# Substitutions in a nanobody against a Micromonospora ANTAR domain-containing protein

The target was an ANTAR domain-containing protein from Micromonospora.

Target sequence: MESGRPIDGAPPRVDCRRVARCLRSMSLFAEGAAAMALALGREDAVSCAVVLSAVLRSAAEVVEGPLRP

Starting nanobody, numbered sequentially: DVQLVESGGGLVQPGGSLRLSCAASGFTFSNYLMSWFRQAPGKEREFIGAISPSGASTYYADSEKGRFTISRDNSKNTLYLQMNSLRPEDTAVYYCAAIDMRVTDPSRKKDYWGQGTLVTVSS

Modelled complex:
């Protein structure tokens, strides 16, 4: 089922599910950075990594959407 | 009221094993990165490891790699630490900590700590 593919020469449309998966992967990486910052005793870095992870997770949710009723 | 209560500590011989538990209440456990720390008398608190909110990823201090295993059971709101091949140097008070991973406003970030459980490794 390949209906909806771009016409020749047009850029491909963004696949929201693929983008959401990427954002979740990035969020998991930031989570690892928070764990590393904990190991180093860097509370400022822990806070930064936590916020980044949470923002990326929220972005993934927005991209995949609560658009369904 | 948030509570983290460690248990399972005690006296064990060198080479022995112990399993510590951390029972959590008063917050949504599955939203938190959970971590184990320890503090020996007269020393700074030392990071042991952490486990992601889902339990899918674990992170360990290099010094503890291979002897300690962190796990969690989100249905029982409990964090675990399996310690094997214990040495006298592992004698410490062991603490669990909870770090909220869904906070996007750092001024609202709240981390929680338990009271600790004593592990003594001695012959």
């Amino acid at each position: 089922m390949e209906s909806g593919r771009p016409i020749d020469g047009a850029p491909p449309r963004v696949d929201c599910r693929r983008v959401a998966r990427c954002l979740r992967s990035m969020s998991l990486f930031a989570e690892g950075a928070a764990a590393m910052a904990l190991a180093l005793g860097r509370e400022d870095a822990v806070s930064c990594a936590v916020v980044l992870s949470a923002v990326l997770r929220s972005a993934a949710e927005v991209v995949e959407g609560p658009l369904r009723p | 009221d948030v509570q983290l209560v460690e248990s399972g500590g005690g006296l064990v011989q060198p080479g022995g094993s112990l399993r510590l538990s951390c029972a959590a209440s008063g917050f949504t456990f599955s939203n938190y990165l959970m971590s184990w720390f320890r503090q020996a008398p007269g020393k700074e608190r030392e990071f042991i490891g952490a486990i992601s909110p889902s339990g899918a990823s674990t992170y360990y201090a290099d010094s503890e790699k291979g002897r300690f295993t962190i796990s969690r059971d989100n249905s029982k709101n409990t964090l675990y630490l399996q310690m094997n091949s214990l040495r006298p140097e592992d004698t410490a008070v062991y603490y669990c900590a909870a770090i909220d991973m869904r906070v996007t406003d750092p001024s609202r970030k709240k981390d929680y700590w338990g009271q600790g459980t004593l592990v003594t490794v001695s012959s």

All structures and effects on binding described here were computed rather than measured, and reflect how a structure prediction model judged each interface.

## CDR3 and CDR1 against the target helices

The first variant carried I99->M in the nanobody's CDR3, and its predicted affinity was lower than that of the starting design. I99 had rested against target L38, whereas the methionine variant could not be placed reliably on the target. A flexible, unbranched chain may have filled this space less well than a branched one. I99 stayed.

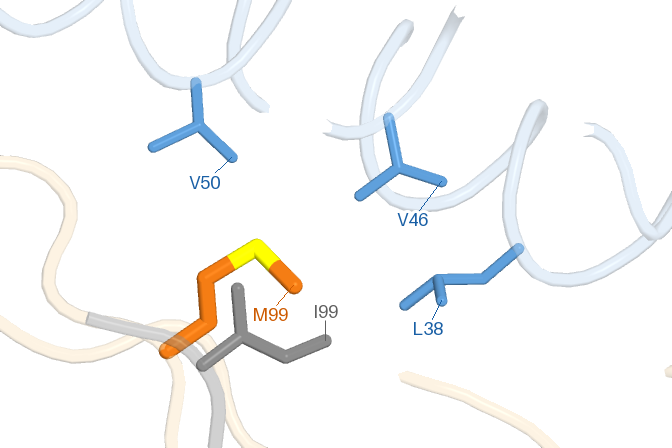
I99->M beside target L38, V46 and V50, with the old side chain in gray, the new one in orange and target residues in blue. In every panel, a dashed line is a polar contact in that particular model; the description keeps to bonds found in a majority of the models.

S35->Q, in CDR1, reduced predicted binding. The serine had only grazed target L38, and with glutamine the modelled complex became uncertain. There may have been too little room for a longer polar side chain, and the starting design was kept.

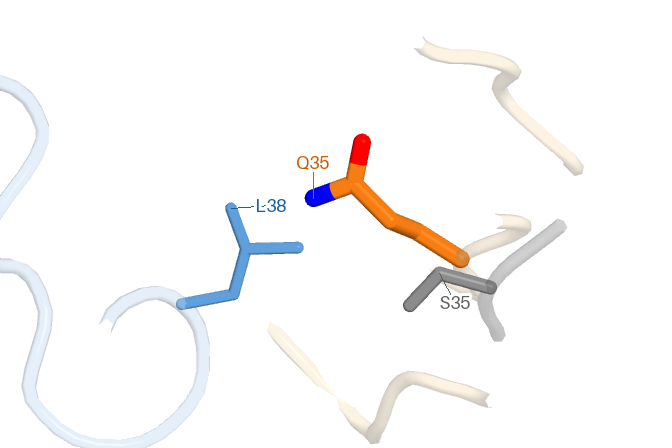
S35->Q near target L38.

Pairing N31->G in CDR1 with M101->L in CDR3 gave a predicted loss. The binder's N31 had made no consistent contact, while M101 had lain against target E31 and V50. The variant had no dependable binding geometry. Its place in the interface made M101 the likelier cause, but a glycine could also have loosened CDR1. Neither substitution was kept.

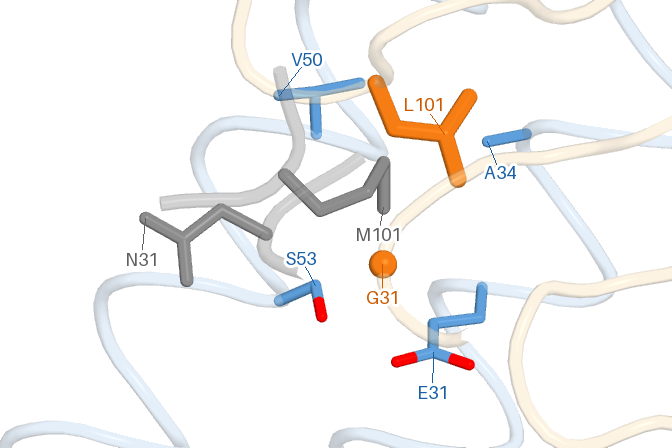
M101->L and N31->G, with target E31, A34, V50 and S53.

With K109->V in CDR3, predicted affinity increased greatly. The lysine had found no stable partner on the target, but valine settled against target S47 and V50. Framework F37 lost its contact with target L38, evidently an affordable cost. A compact nonpolar group probably suited this largely hydrophobic helical surface better than a long, charged chain that is costly to remove from water. This variant became the best design so far.

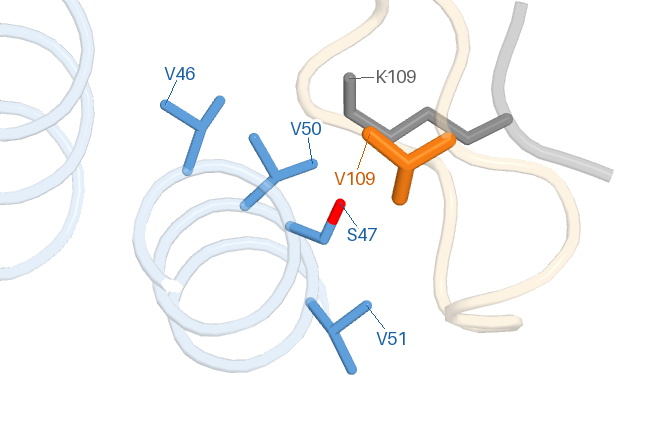
K109->V with target V46, S47, V50 and V51.

On that background, the CDR3 pair M101->L and T104->L was expected to give a much weaker binder. M101 had contacted target E31 and V50 and made a backbone hydrogen bond to target R57, while T104 had sat against target A54 and V55. No reliable arrangement emerged for the double variant, so the loss could not be traced to either leucine. Both were dropped.

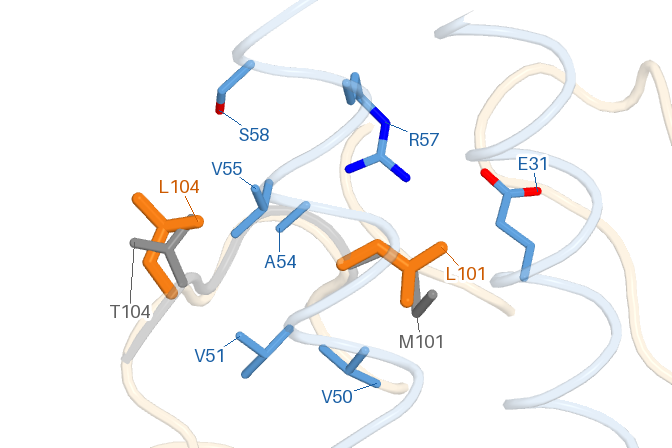
M101->L and T104->L, with target E31, V50, A54, V55 and R57 among the residues drawn.

## CDR1 and CDR2 near target A35 and L38

S35->G lowered predicted affinity sharply. The serine's marginal contact with target L38 disappeared, and the surrounding contacts shifted. Target L38 exchanged the binder's F47 for F37, binder L33 met target A35, and binder M101 reached target A34. These changes did not readily explain so large a loss. Since glutamine had also done worse, serine may have been a good size to support this face of the nanobody, and it was retained.

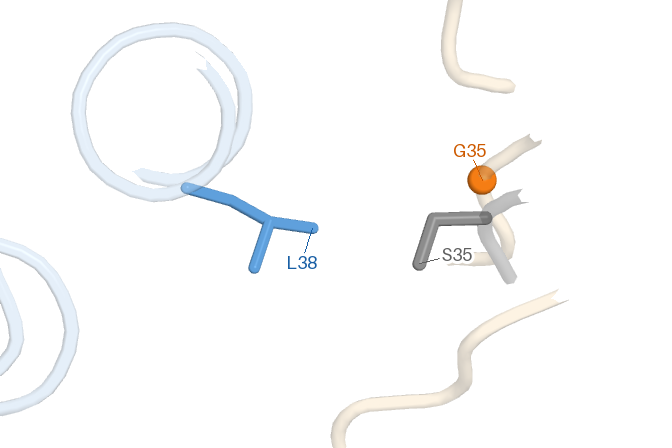
S35->G near target L38.

In CDR2, Y59->R led to a decrease in predicted affinity. The tyrosine had covered target G32 and A35, whereas arginine lay against target A35 and M36. Nearby, binder L33 gained contact with target A34 and A35, and binder A50 with target A35, but this did not compensate. Glycine and alanine leave a flat patch on a helix, which an aromatic ring plausibly covered better than a flexible, charged chain. Y59 stayed.

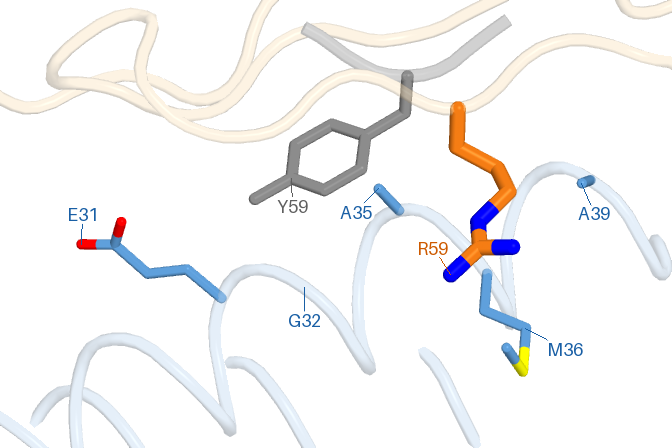
Y59->R with target E31, G32, A35, M36 and A39.

## The C-terminal half of CDR3

Predicted binding was greatly reduced by D105->W. The aspartate had only skimmed target V51, yet the tryptophan variant had no well-defined position on the target. Direct contacts offered little explanation. The aspartate, which was retained, may have helped to shape the loop or keep its exposed side solvated.

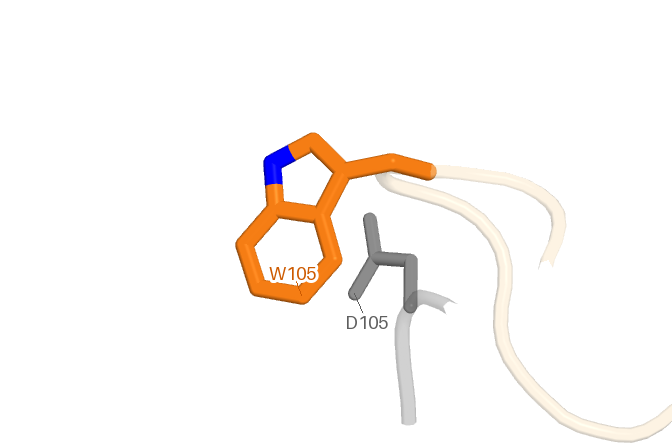
D105->W, with no target residue close enough to be drawn.

D111->L improved predicted binding. The aspartate had made no lasting contact, whereas leucine leaned on target L38. The likely benefit was the replacement of a charge beside a hydrophobic patch with a side chain able to bury part of it. The best design so far now carried both V109 and L111.

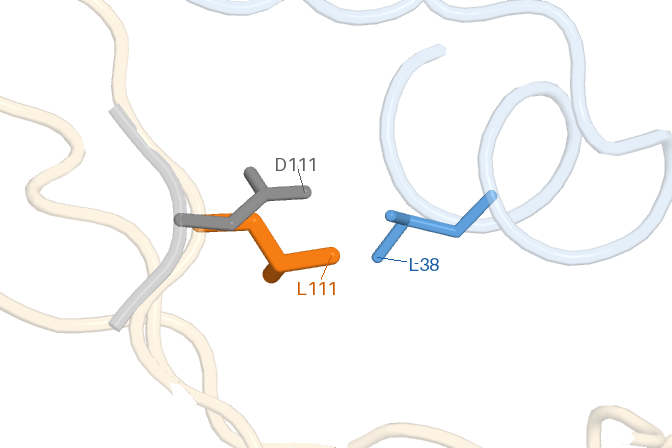
D111->L beside target L38.

## Around target V50 and A54

M101->G produced a large predicted loss against this design and was set aside. The backbone hydrogen bond to target R57 survived, but the side-chain contacts with target E31 and V50 vanished. Binder P53 also parted from target E31, and binder V109 from target V50. New contacts from binder L33 and F37 to target E31 and L38, respectively, did not make up for this, nor did a hydrogen bond from binder Y59 to target E31. The methionine side chain appeared to help seat its neighbours as well as fill its own site.

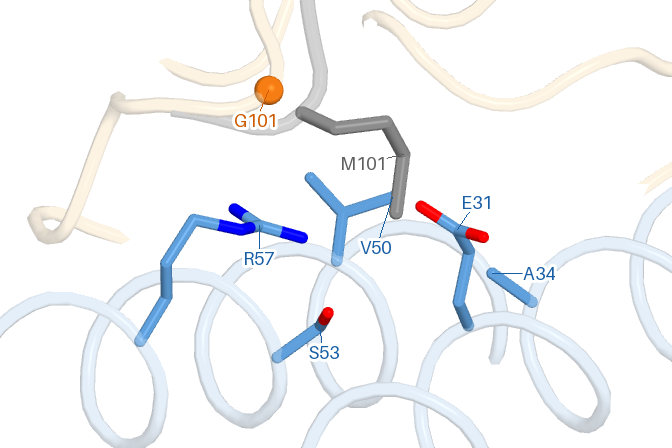
M101->G with target E31, A34, V50, S53 and R57.

The V109->H variant was expected to be a far weaker binder. Histidine kept the valine's contacts with target S47 and V50, reached target V46 and formed a hydrogen bond to S47, while binder P53 lost touch with target E31. The added contacts were therefore a poor guide. Taken with the earlier lysine, the result suggested that this site preferred a small nonpolar side chain to a larger polar one, and V109 was kept.

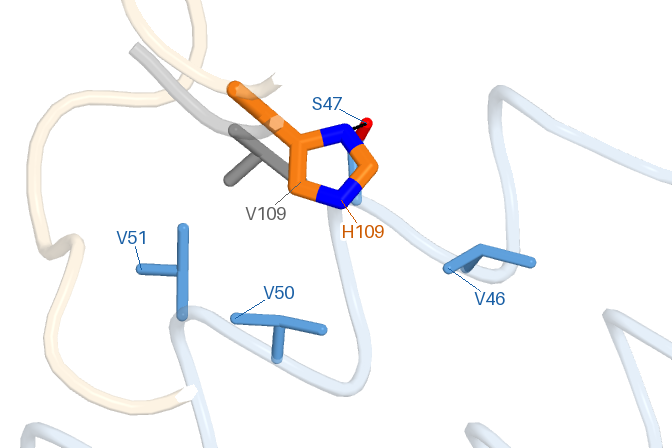
V109->H with target V46, S47, V50 and V51.

When I99->L and T104->F were made together in CDR3, predicted affinity was higher. In the best design so far, I99 had contacted target V50, and leucine extended this to target V46. Phenylalanine kept the threonine's contacts with target A54 and V55 and added target S58. Binder R102 also came to lie against target R57. Both new side chains plausibly buried more of the helix, though neither was tested alone and the credit could not be divided. L99 and F104 were carried forward with V109 and L111.

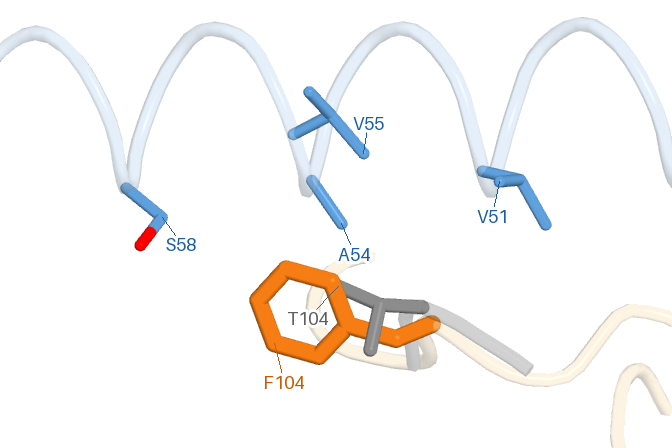
T104->F with target V51, A54, V55 and S58.

Predicted affinity decreased steeply with M101->F. The ring retained the methionine's contacts with target E31, A34 and V50 and added target S53, and the residue made a backbone hydrogen bond to target R57. However, binder R102 lost both its packing against target R57 and its salt bridge with target E61, and binder P53 separated from target E31. The rigid ring seemed to fit only at the expense of neighbouring interactions, so methionine remained.

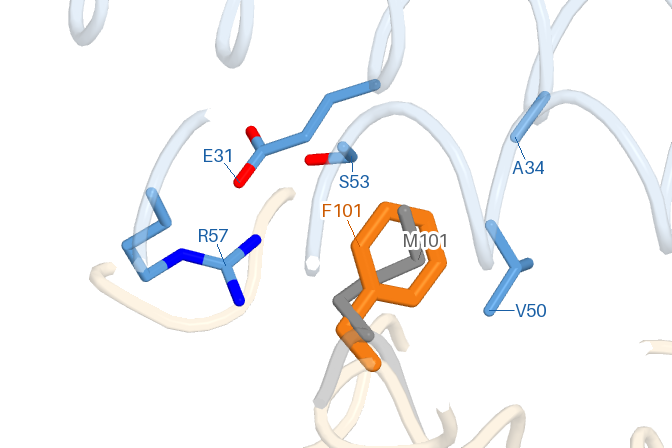
M101->F with target E31, A34, V50, S53 and R57.

Combining L33->W in CDR1 with F104->H in CDR3 strongly reduced predicted binding. L33 had been at the edge of contact with target E31, A35 and L38, and F104 had covered target A54, V55 and S58. The variant's placement was too uncertain to read contacts from. Tryptophan may have crowded the interface, or histidine may have been too polar for its patch, and neither was adopted.

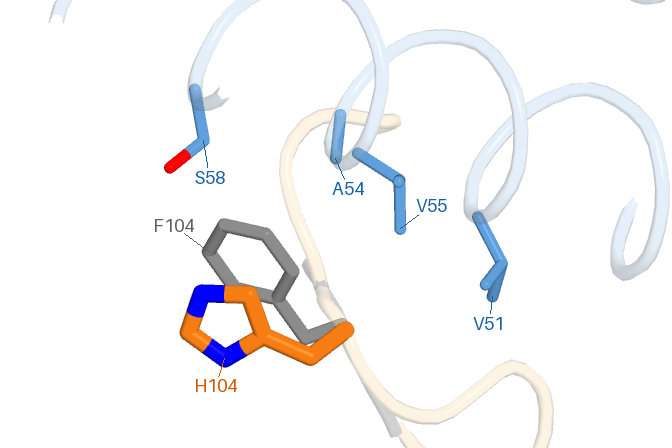
F104->H, with the variant laid onto the earlier design's pose, beside target V51, A54, V55 and S58.

## The middle of CDR3

P106->A left predicted binding essentially unchanged. Proline had pressed against target V51, whereas alanine only brushed target S47 and V51, and the salt bridge between binder R102 and target E61 was lost. Neither interaction appeared essential, which also suggested that the broken salt bridge alone had not accounted for the M101->F result. With nothing gained, P106 stayed.

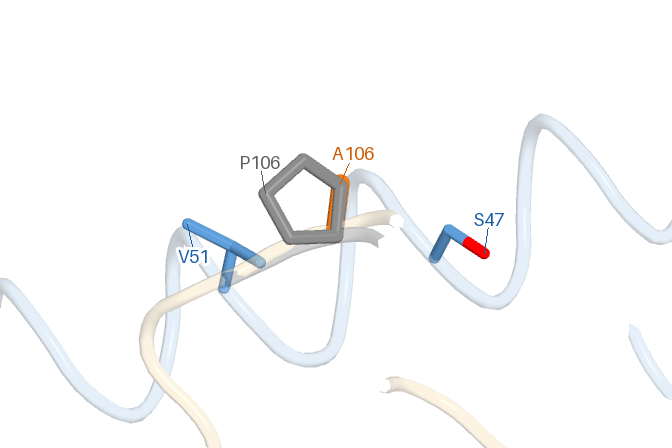
P106->A beside target S47 and V51.

For M101->Y, predicted affinity was much lower. Where methionine had fitted among target E31, A34 and V50, tyrosine yielded no trustworthy complex. As with phenylalanine, a ring was probably too bulky or rigid for this site, and the hydroxyl may have added a cost of burial. M101 was again retained.

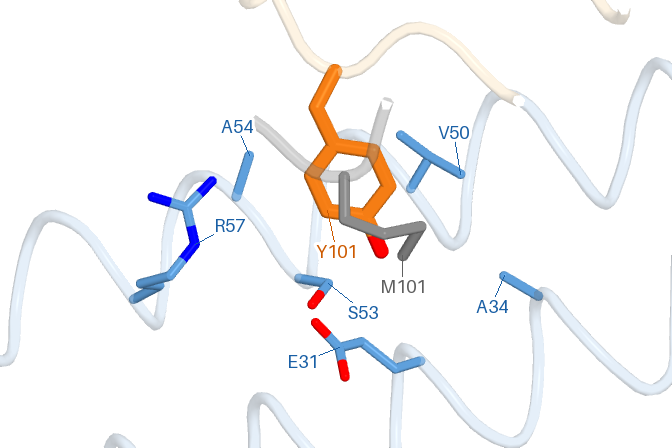
M101->Y with target E31, A34, V50, S53, A54 and R57.

D100->E made no appreciable difference to predicted affinity. Both acids lay at the fringe of target V50, so the substitution preserved the charge and the extra methylene apparently found nothing to engage. The design kept D100.

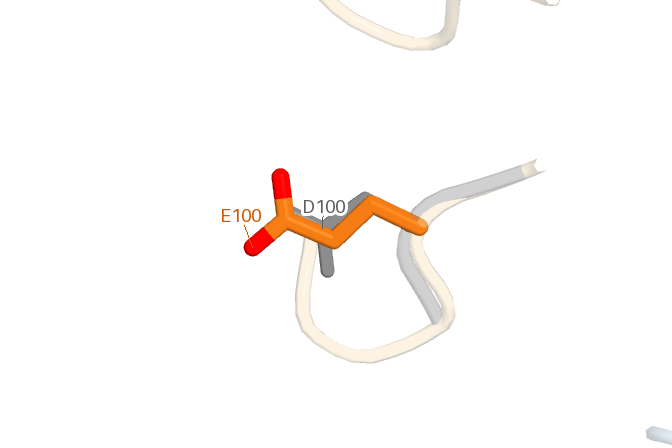
D100->E, with no target residue near enough to be shown.

With V103->R, predicted binding was about the same. Valine and arginine each made only glancing contact with target V50, V51 and A54. Tolerance of such a change in size and charge suggested that the side chain pointed mostly toward solvent. The substitution was not carried forward.

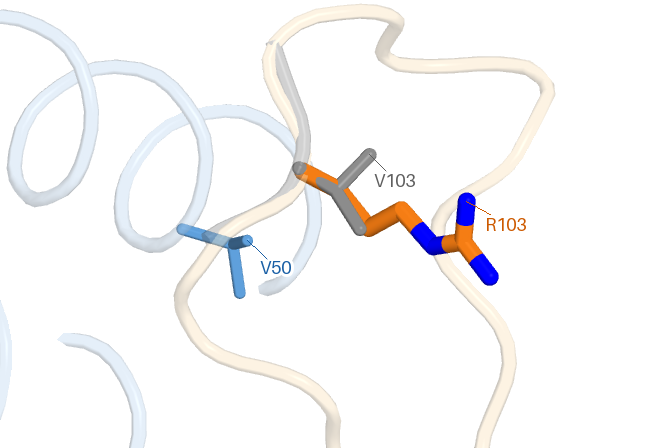
V103->R near target V50.

## The interface as a whole

The best design overall carried I99->L, T104->F, K109->V and D111->L. It was expected to be a much stronger binder than the starting nanobody, and its interface was predicted with confidence.

Final sequence: DVQLVESGGGLVQPGGSLRLSCAASGFTFSNYLMSWFRQAPGKEREFIGAISPSGASTYYADSEKGRFTISRDNSKNTLYLQMNSLRPEDTAVYYCAALDMRVFDPSRVKLYWGQGTLVTVSS

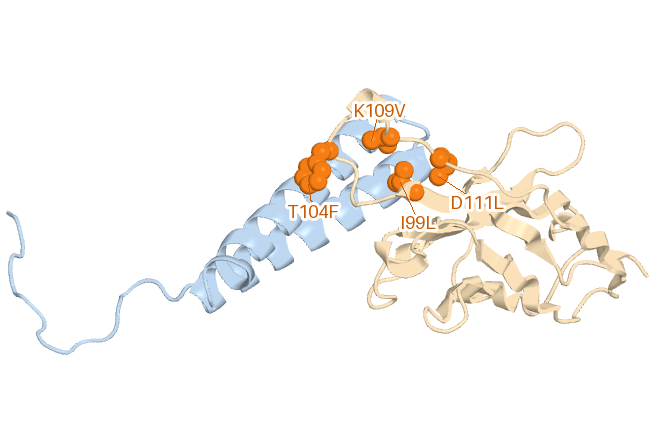
The whole final complex, with the target in pale blue, the binder in pale orange and the side chains that differ from the start as orange spheres.

The predictions favored a binder that covered the target's helices with well-fitted nonpolar side chains, mostly from CDR3. The clearest cases were a compact valine at binder position 109 against target S47 and V50, and a leucine at 111 against target L38. Binder L99 and F104 were favored as a pair, the leucine on target V46 and V50 and the ring across target A54, V55 and S58. At position 101, flexible methionine suited the site among target E31, A34 and V50 better than glycine or an aromatic ring, and both variants that included leucine there also fell behind.

Outside CDR3, the predictions preferred tyrosine to arginine at binder position 59, over target G32 and A35, and serine to glycine or glutamine at position 35. Binder F47 on target L38 and A39, binder P53 on target E31, and binder R102 completed the interface, although none was varied. R102 paired with target E61 despite lying close to the like charge of target R57.

Binder positions 100, 103 and 106 tolerated the substitutions tried. The choices to avoid, as predicted, were lysine or histidine at 109, aspartate at 111, tryptophan at 105, and the removal or enlargement of the side chains at 35 and 101. Additional contacts alone did not raise predicted affinity, which seemed to depend more on matching each side chain's size and polarity to its site.